Student: The target is a glutathione S-transferase from Actinomycetes, possibly just one domain of it, and the binder is a helical minibinder of 75 residues.

The target sequence is MHLLHIAHRADWQDSLRDGTYSTSTRGHSLDEVGFVHASYPEQVDDVAGFVYRDDPEPLCVLVLEESLIHQDGVRVELEDGGDGELYPHIYGPIDRSWVVDVRPARFDAAGRFVY

The starting binder is DQRRRIRRRRERFRRYYEEGGEELEEEFAAEGISAEELDALLDPDNEDLSPEQQRLLLRALWFFFSVYLPLLRRR

Computed backbone of the complex, before any changes:
């Protein structure tokens, strides 16, 4: 099962140098929030619209293999996002080994999230 | 479905905001959303938010549910 994390490209690039990715969501760290926000593929368009529509920073989508997260013993919890919908929360920094693809992402001229 | 999910989040936030705290208003001000803006976004008599207000509402809901509440749980 794939989990998706929308990231600033700069944060992802920094993690390749530093060895760890610890951003939870736009402008807020894992240490502040306690987990990294993620979504399933059917949720990602809504999350992008809620969080990133007015964000000028270049974006990417990290595609994570959920089974690799579990193999490392890192918790993924399904929790209510305030709307009765459950979203995956990853209780630890993202490990590069879980990332199976990195997709450039943006909003097109019609306002749709494309990745 | 997205409109329905947004209405639910707005309603839950409104209830929290009405029970109120100066701390909540201060945290939102630090994120660039004033108490006057929150009052307008969450006014139950205002059903026709402008496009600009709708964008600000989404930002306010994101901050409340995705950052503010998780921060409180960690205290």
């Amino acid at each position: 099962m794939h989990l998706l994390h929308i990231a600033h490209r700069a944060d992802w690039q920094d993690s390749l140098r530093d060895g760890t990715y610890s951003t939870s969501t736009r402008g807020h760290s894992l240490d502040e929030v306690g987990f990294v926000h993620a979504s399933y593929p059917e949720q990602v368009d809504d999350v992008a619209g809620f969080v990133y529509r007015d964000d000028p920073e270049p974006l990417c989508v990290l595609v994570l293999e959920e089974s690799l997260i579990h193999q490392d013993g890192v918790r993924v919890e399904l929790e209510d996002g305030g709307d009765g919908e459950l979203y995956p929360h990853i209780y630890g920094p993202i490990d590069r080994s879980w990332v199976v693809d990195v997709r450039p992402a943006r909003f097109d001229a019609a306002g749709r999230f494309v990745y | 479905d997205q409109r329905r999910r947004i209405r639910r989040r707005r309603e839950r936030f409104r209830r929290y905001y009405e029970e109120g705290g100066e701390e909540l208003e201060e945290e939102f001000a630090a994120e660039g959303i004033s108490a006057e803006e929150l009052d307008a976004l969450l006014d139950p008599d205002n059903e026709d938010l402008s496009p600009e207000q709708q964008r600000l509402l989404l930002r306010a809901l994101w901050f409340f549910f995705s950052v503010y509440l998780p921060l409180l749980r960690r205290r």

What is the site like?

Tutor: It combines nonpolar target residues, including V33, F35, F50 and V51, with histidines H28 and H37 and two acidic patches. One is D31 and E32; the other runs from D80 through a glycine-rich loop to E85. All structures here are computed, and calculation rather than measurement decides whether an edit strengthens binding, weakens it or leaves it alone.

Student: Each design edits the best binder so far, the parent sequence. What happens with Q2A/R74F?

Tutor: The calculation disfavors it. In the parent sequence, Q2 in helix 1 rests on target F50, while R74 in helix 4 hydrogen-bonds to the backbone of target D31 and lies against V33 and G34. Phenylalanine cannot make that bond, which may matter, but the edited binder has no reliable placement to inspect.

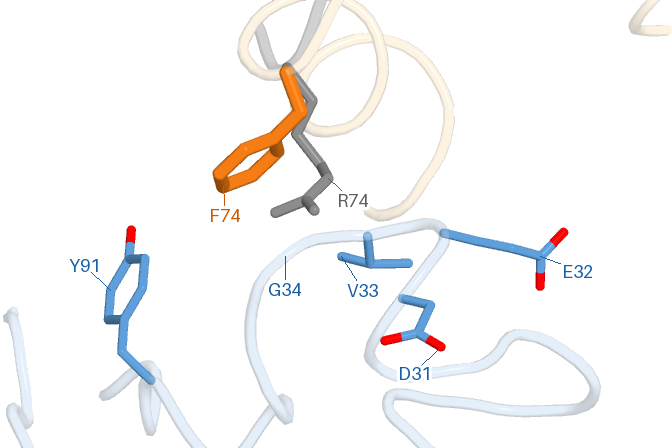
R74F is shown near target D31, V33 and G34, with the old side chain gray, the new one orange and target residues blue. Dashes in these pictures mark polar contacts in a single prediction; the description keeps to bonds found in a majority of the models.

Student: What about E31R/F63L?

Tutor: It is strongly disfavored. Binder E31, in helix 2, hydrogen-bonds to target H28, which binder F63 in helix 4 only grazes. Reversing the charge could upset that region, though the new complex is too uncertain to say how.

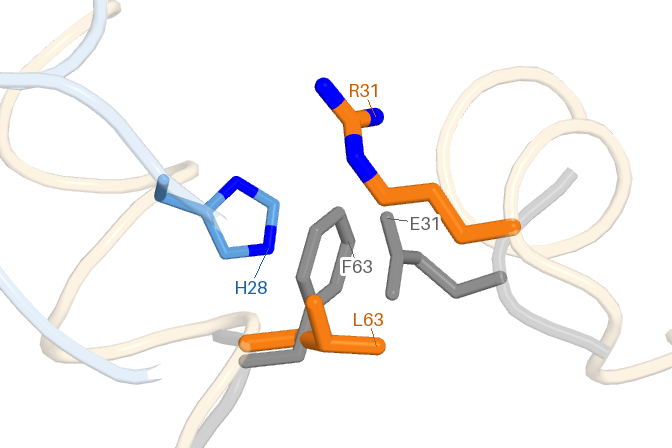
E31R and F63L are shown with target H28.

Student: And E37D/L61F?

Tutor: This design is disfavored. Neither binder E37 in helix 3 nor L61 in helix 4 touches the target consistently in the parent sequence, and the new arrangement is uncertain, so the contacts offer no explanation.

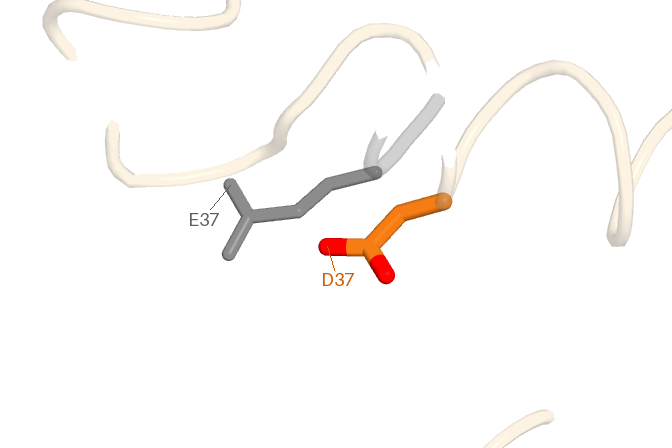
E37D is shown with no target residue close enough to draw.

Student: How does F65K/L71R fare?

Tutor: The calculation favors it, and it becomes the parent sequence. Both edits lie in helix 4. Where binder F65 meets only target G82, K65 lies along D80, G81 and G82. Binder R71 keeps the leucine's contact with target E32 and adds a salt bridge. Positive side chains plausibly suit these acidic patches, though neither edit can be credited alone. Elsewhere, binder R55 settles against target G49 and F50, while binder Q2 leaves F50.

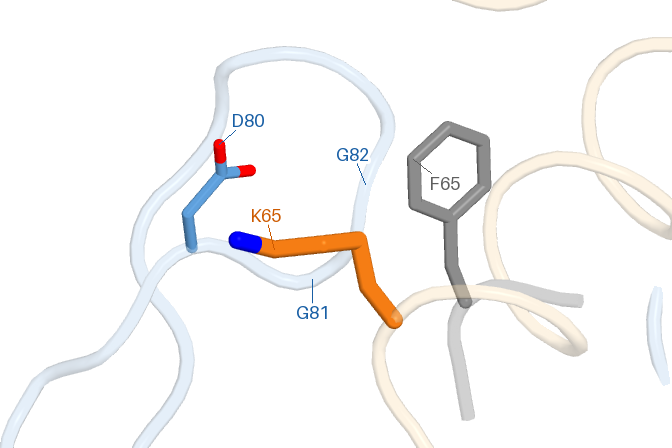
F65K is shown beside target D80, G81 and G82.

Student: What does L61Y/K65F do?

Tutor: It is heavily disfavored. In this parent sequence, L61 sits against target G82 and D83, whereas tyrosine only brushes G82. Restoring binder F65 gives up target D80 and G81. Both edits thin the contact with this stretch, which may explain the drop.

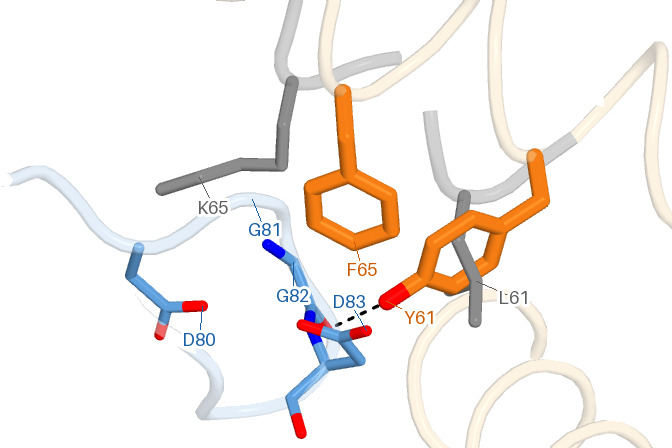
K65F and L61Y are shown along target D80 to D83.

Student: How about L58W/R74N?

Tutor: The calculation disfavors the pair. Binder L58, in helix 4, contacts target F50, and tryptophan reaches V47 as well. Binder N74 keeps the backbone hydrogen bond to target D31 and the contact with V33, but loses G34. The shorter, uncharged asparagine may suit that patch less, though with gains elsewhere the contacts give no clear answer.

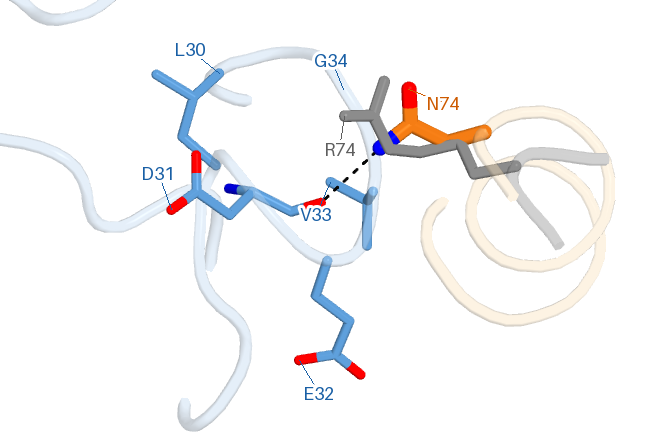
R74N is shown near target D31, E32, V33 and G34.

Student: What comes of L58M/K65H?

Tutor: It is about neutral, so the parent sequence stays. Binder M58 still rests on target F50, while H65 retains target G82 but not D80 or G81. The binder shifts, with its R5 gaining salt bridges to target D46 and E85 as its R55 leaves G49 and F50. Gains may balance losses.

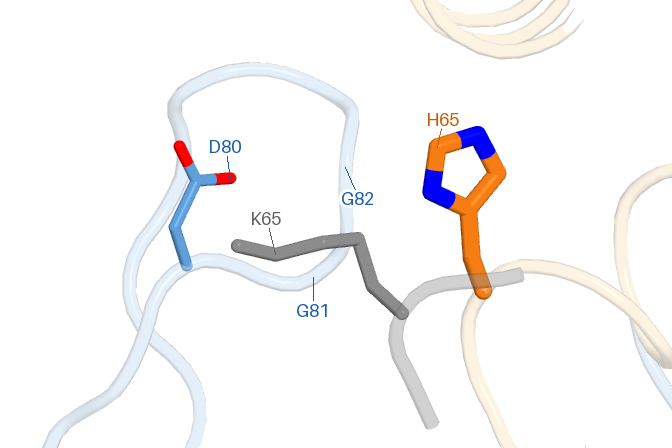
K65H is shown with target D80, G81 and G82.

Student: And L61S/K65H?

Tutor: That combination is strongly disfavored. Binder S61 scarcely reaches target G81 and G82 and loses the leucine's contact with D83, while binder H65 touches G81 and G82 but misses D80. Since K65H is tolerated alongside L58M, suspicion falls on L61S, although the comparison does not isolate it.

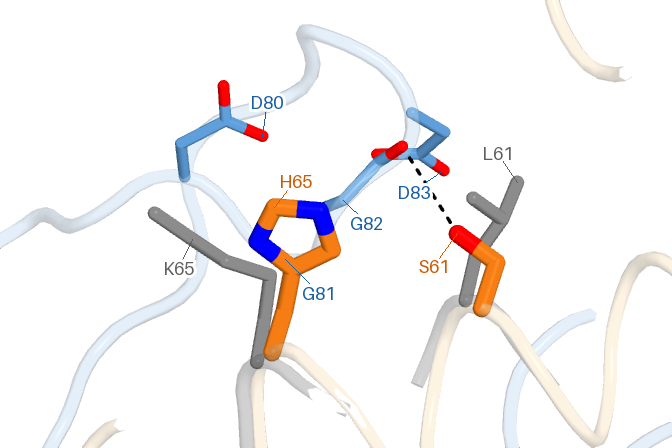
K65H and L61S are shown beside target D80 to D83.

Student: Where does R59V/R71M land?

Tutor: The calculation disfavors it by a wide margin. Binder R59, in helix 4, forms a salt bridge with target D54 despite lying near the positive R26; valine contacts target F50 instead. Binder M71 loses the bridge to target E32 and hardly touches it. Removing both charge pairs may outweigh the new nonpolar contact.

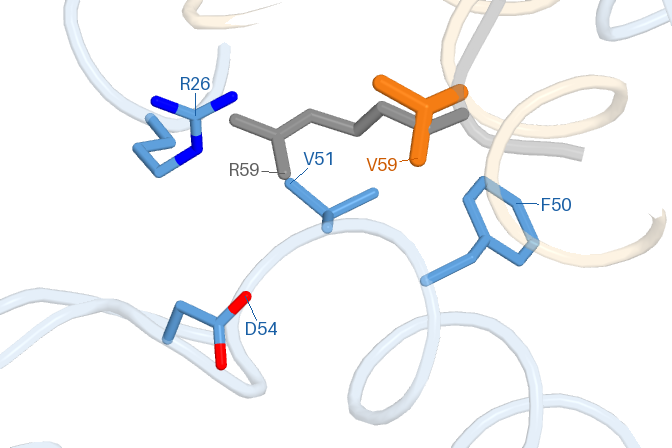
R59V is shown among target R26, F50, V51 and D54.

Student: What is the result for S66N/P70I?

Tutor: It is sharply disfavored. In helix 4, binder S66 hydrogen-bonds to target H37; asparagine instead bonds to the backbone of G81 and touches F35. Binder I70 keeps the proline's contact with target V33 but not F35. Binder R71 and R74 also lose packing, suggesting that this end of the helix sits less snugly.

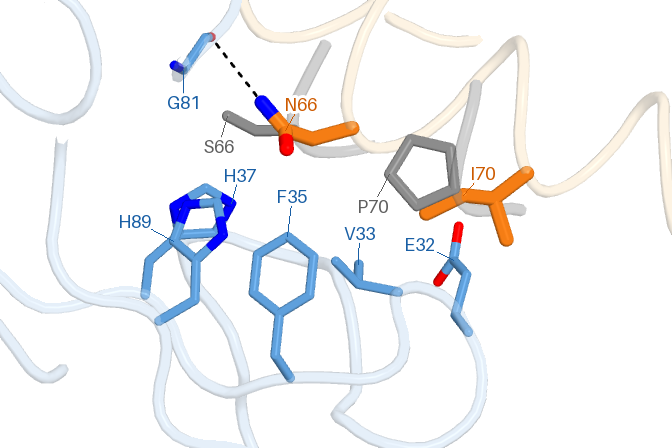
S66N and P70I are shown with target V33, F35, H37 and G81.

Student: And for S66D/R71Q?

Tutor: This one is disfavored. Binder D66 preserves the hydrogen bond to target H37 and presses against it and V33, but Q71 has no lasting contact to replace the bridge to target E32. Binder P70 also leaves target V33 and F35. Making the binder more negative may be unhelpful at an acidic site.

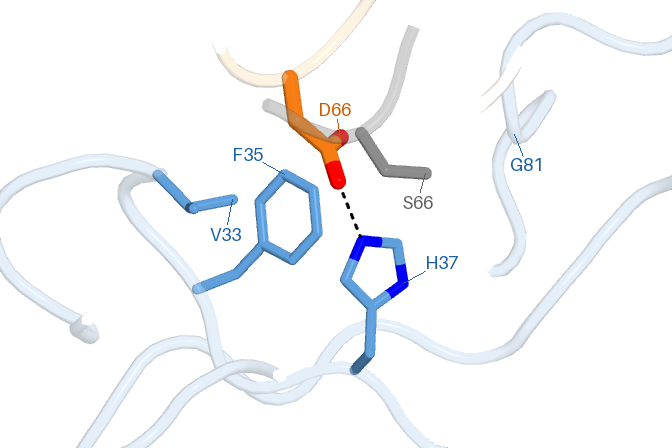
S66D is shown near target V33, F35, H37 and G81.

Student: How does R9M/L61G compare?

Tutor: The calculation disfavors it. Binder R9, in helix 1, only skims target D83, and methionine makes fuller contact. Binder G61, however, has no side chain to lay against target G82 and D83, and binder R12 loses its hydrogen bond to the G82 backbone. Those losses may dominate, and glycine also tends to weaken helices.

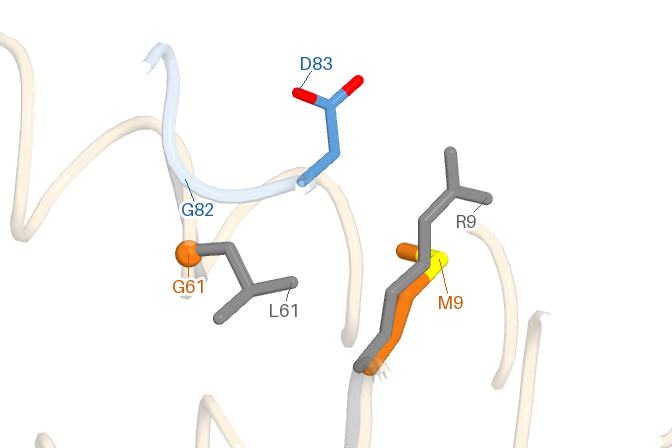
L61G and R9M are shown with target G82 and D83.

Student: What about E31T/F63L?

Tutor: It is strongly favored and becomes the parent sequence, with K65 and R71 carried along. Binder T31 gives up the hydrogen bond to target H28 and just grazes R26, while binder L63, like the phenylalanine, only brushes H28. The gains lie elsewhere: binder R9 meets target D83 and bridges to E85, and binder R12 settles on G82. Meanwhile, binder R71 lets go of target E32, and P70 of target F35.

A subtle reseating may be responsible, since the local contacts do not explain the gain. F63L also appears in the strongly disfavored E31R/F63L, which hints that position 31 matters, but that design has a different parent sequence.

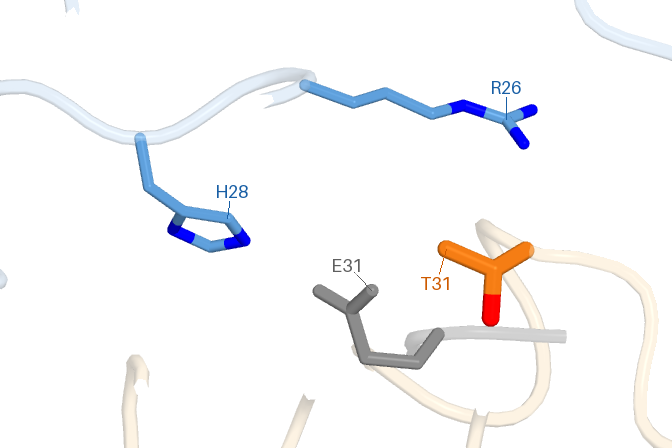
E31T is shown beside target R26 and H28.

Student: What happens with L61D/K65Q?

Tutor: The calculation heavily disfavors it and finds no dependable arrangement. In the parent sequence, L61 covers target G82 and D83, while K65 contacts target F35, G81 and G82 and hydrogen-bonds to the D80 backbone. Adding an acid and removing a positive charge could cause repulsion from this acidic stretch.

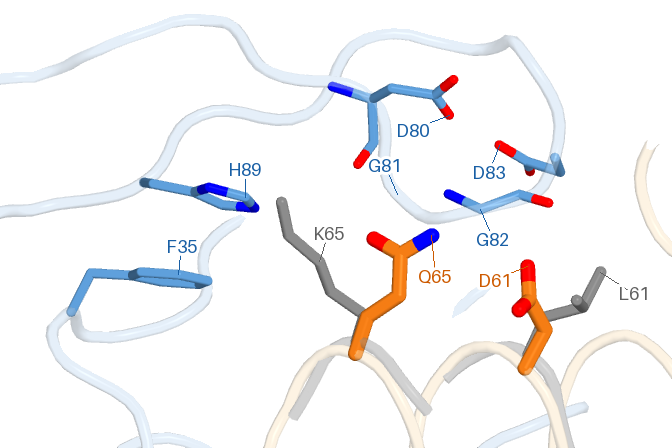
K65Q and L61D are shown with target F35 and D80 to D83.

Student: And with L58R/W62Y?

Tutor: The design is strongly disfavored. Binder L58 lies against target F50 and D83; arginine keeps F50, bridges to D46 and D83, and hydrogen-bonds to Y87. In the same helix, Y62 retains the tryptophan's contacts with target T25, F50 and V51 and adds H37, but loses R26 and the hydrogen bond to T25. The new salt bridges may not repay losing the larger ring or partly burying a charge.

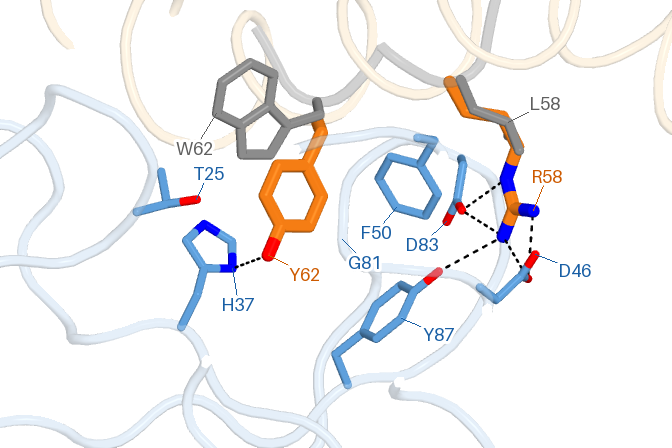
W62Y and L58R are shown among target T25, H37, D46, F50, D83 and Y87.

Student: How does L58F/R74Q fare?

Tutor: It is disfavored by a large margin. Phenylalanine might crowd the space that binder L58 fills beside target F50 and D83. Glutamine removes the charge of binder R74, which hydrogen-bonds to the backbones of target D31 and E32. Without a trustworthy model of the new complex, either explanation is tentative.

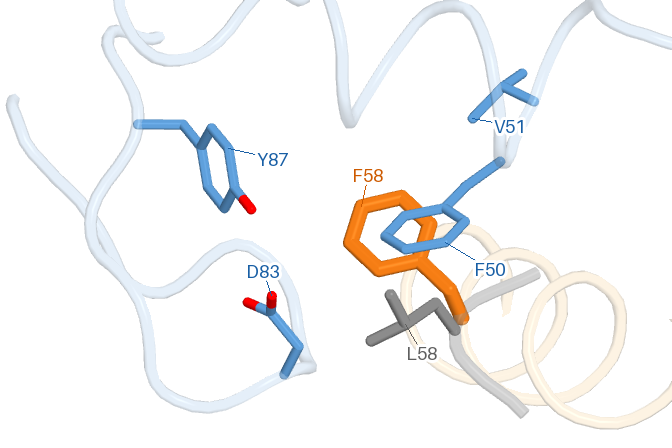
L58F is shown near target F50, V51, D83 and Y87.

Student: What does T31Y/P70F do?

Tutor: The calculation strongly disfavors it. Unlike threonine, binder Y31 leans on target R26 and H28 and hydrogen-bonds to the R26 backbone. Binder F70 adds target E32 to the proline's contact with V33. Yet binder W62 trades packing on target T25 for H37, V47 and Y87, and binder R12 loses its packing on G82. The bulky rings may push the binder out of its earlier fit.

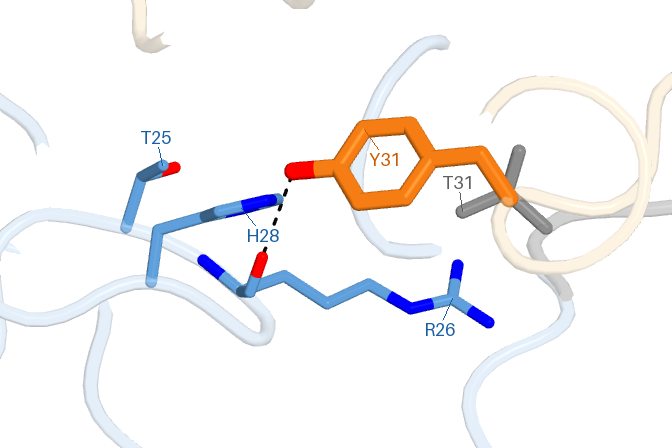
T31Y is shown with target T25, R26 and H28.

Student: Which design is best overall?

Tutor: The one carrying E31T/F63L/F65K/L71R, which is strongly favored over the start and has a confidently predicted interface.

Its sequence is DQRRRIRRRRERFRRYYEEGGEELEEEFAATGISAEELDALLDPDNEDLSPEQQRLLLRALWLFKSVYLPRLRRR

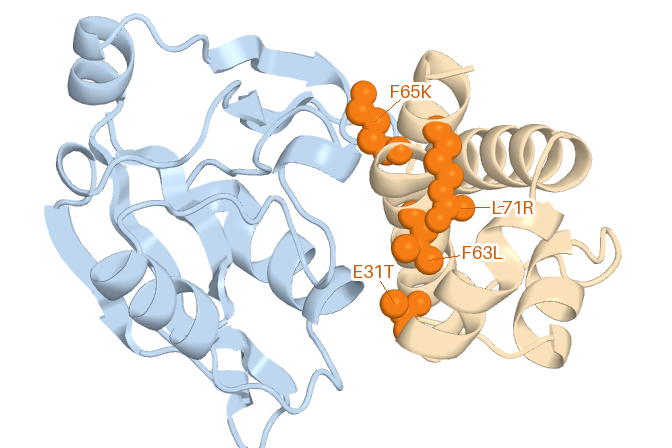
The whole final complex is shown with the target pale blue, the binder pale orange and side chains that differ from the start as orange spheres.

Student: So what does this target want from a binder?

Tutor: The predictions favor an interface carried by helix 4, with a nonpolar center: leucine at 58 against target F50, leucine at 61 against target G82 and D83, and tryptophan at 62 spanning target T25, R26, F50 and V51. Further along they favor compact side chains, with S66 bonding to target H37, V67 on target H28 and P70 on target V33.

Around that center they favor long, positive side chains. Binder R9, R12 and K65 engage the target's D80 to E85 stretch, R55 and R59 lie on target F50, and R74 bonds to the backbone of target D31 and E32. The best design also has a small threonine at 31, and keeps R71 without its salt bridge.

The predictions argue against replacing binder L61, putting aromatic rings at 58, enlarging 66 or 70, or stripping positive charge near the acidic patches. Because the edits come in pairs, these preferences are inferences, and an added contact alone is no assurance of stronger predicted binding.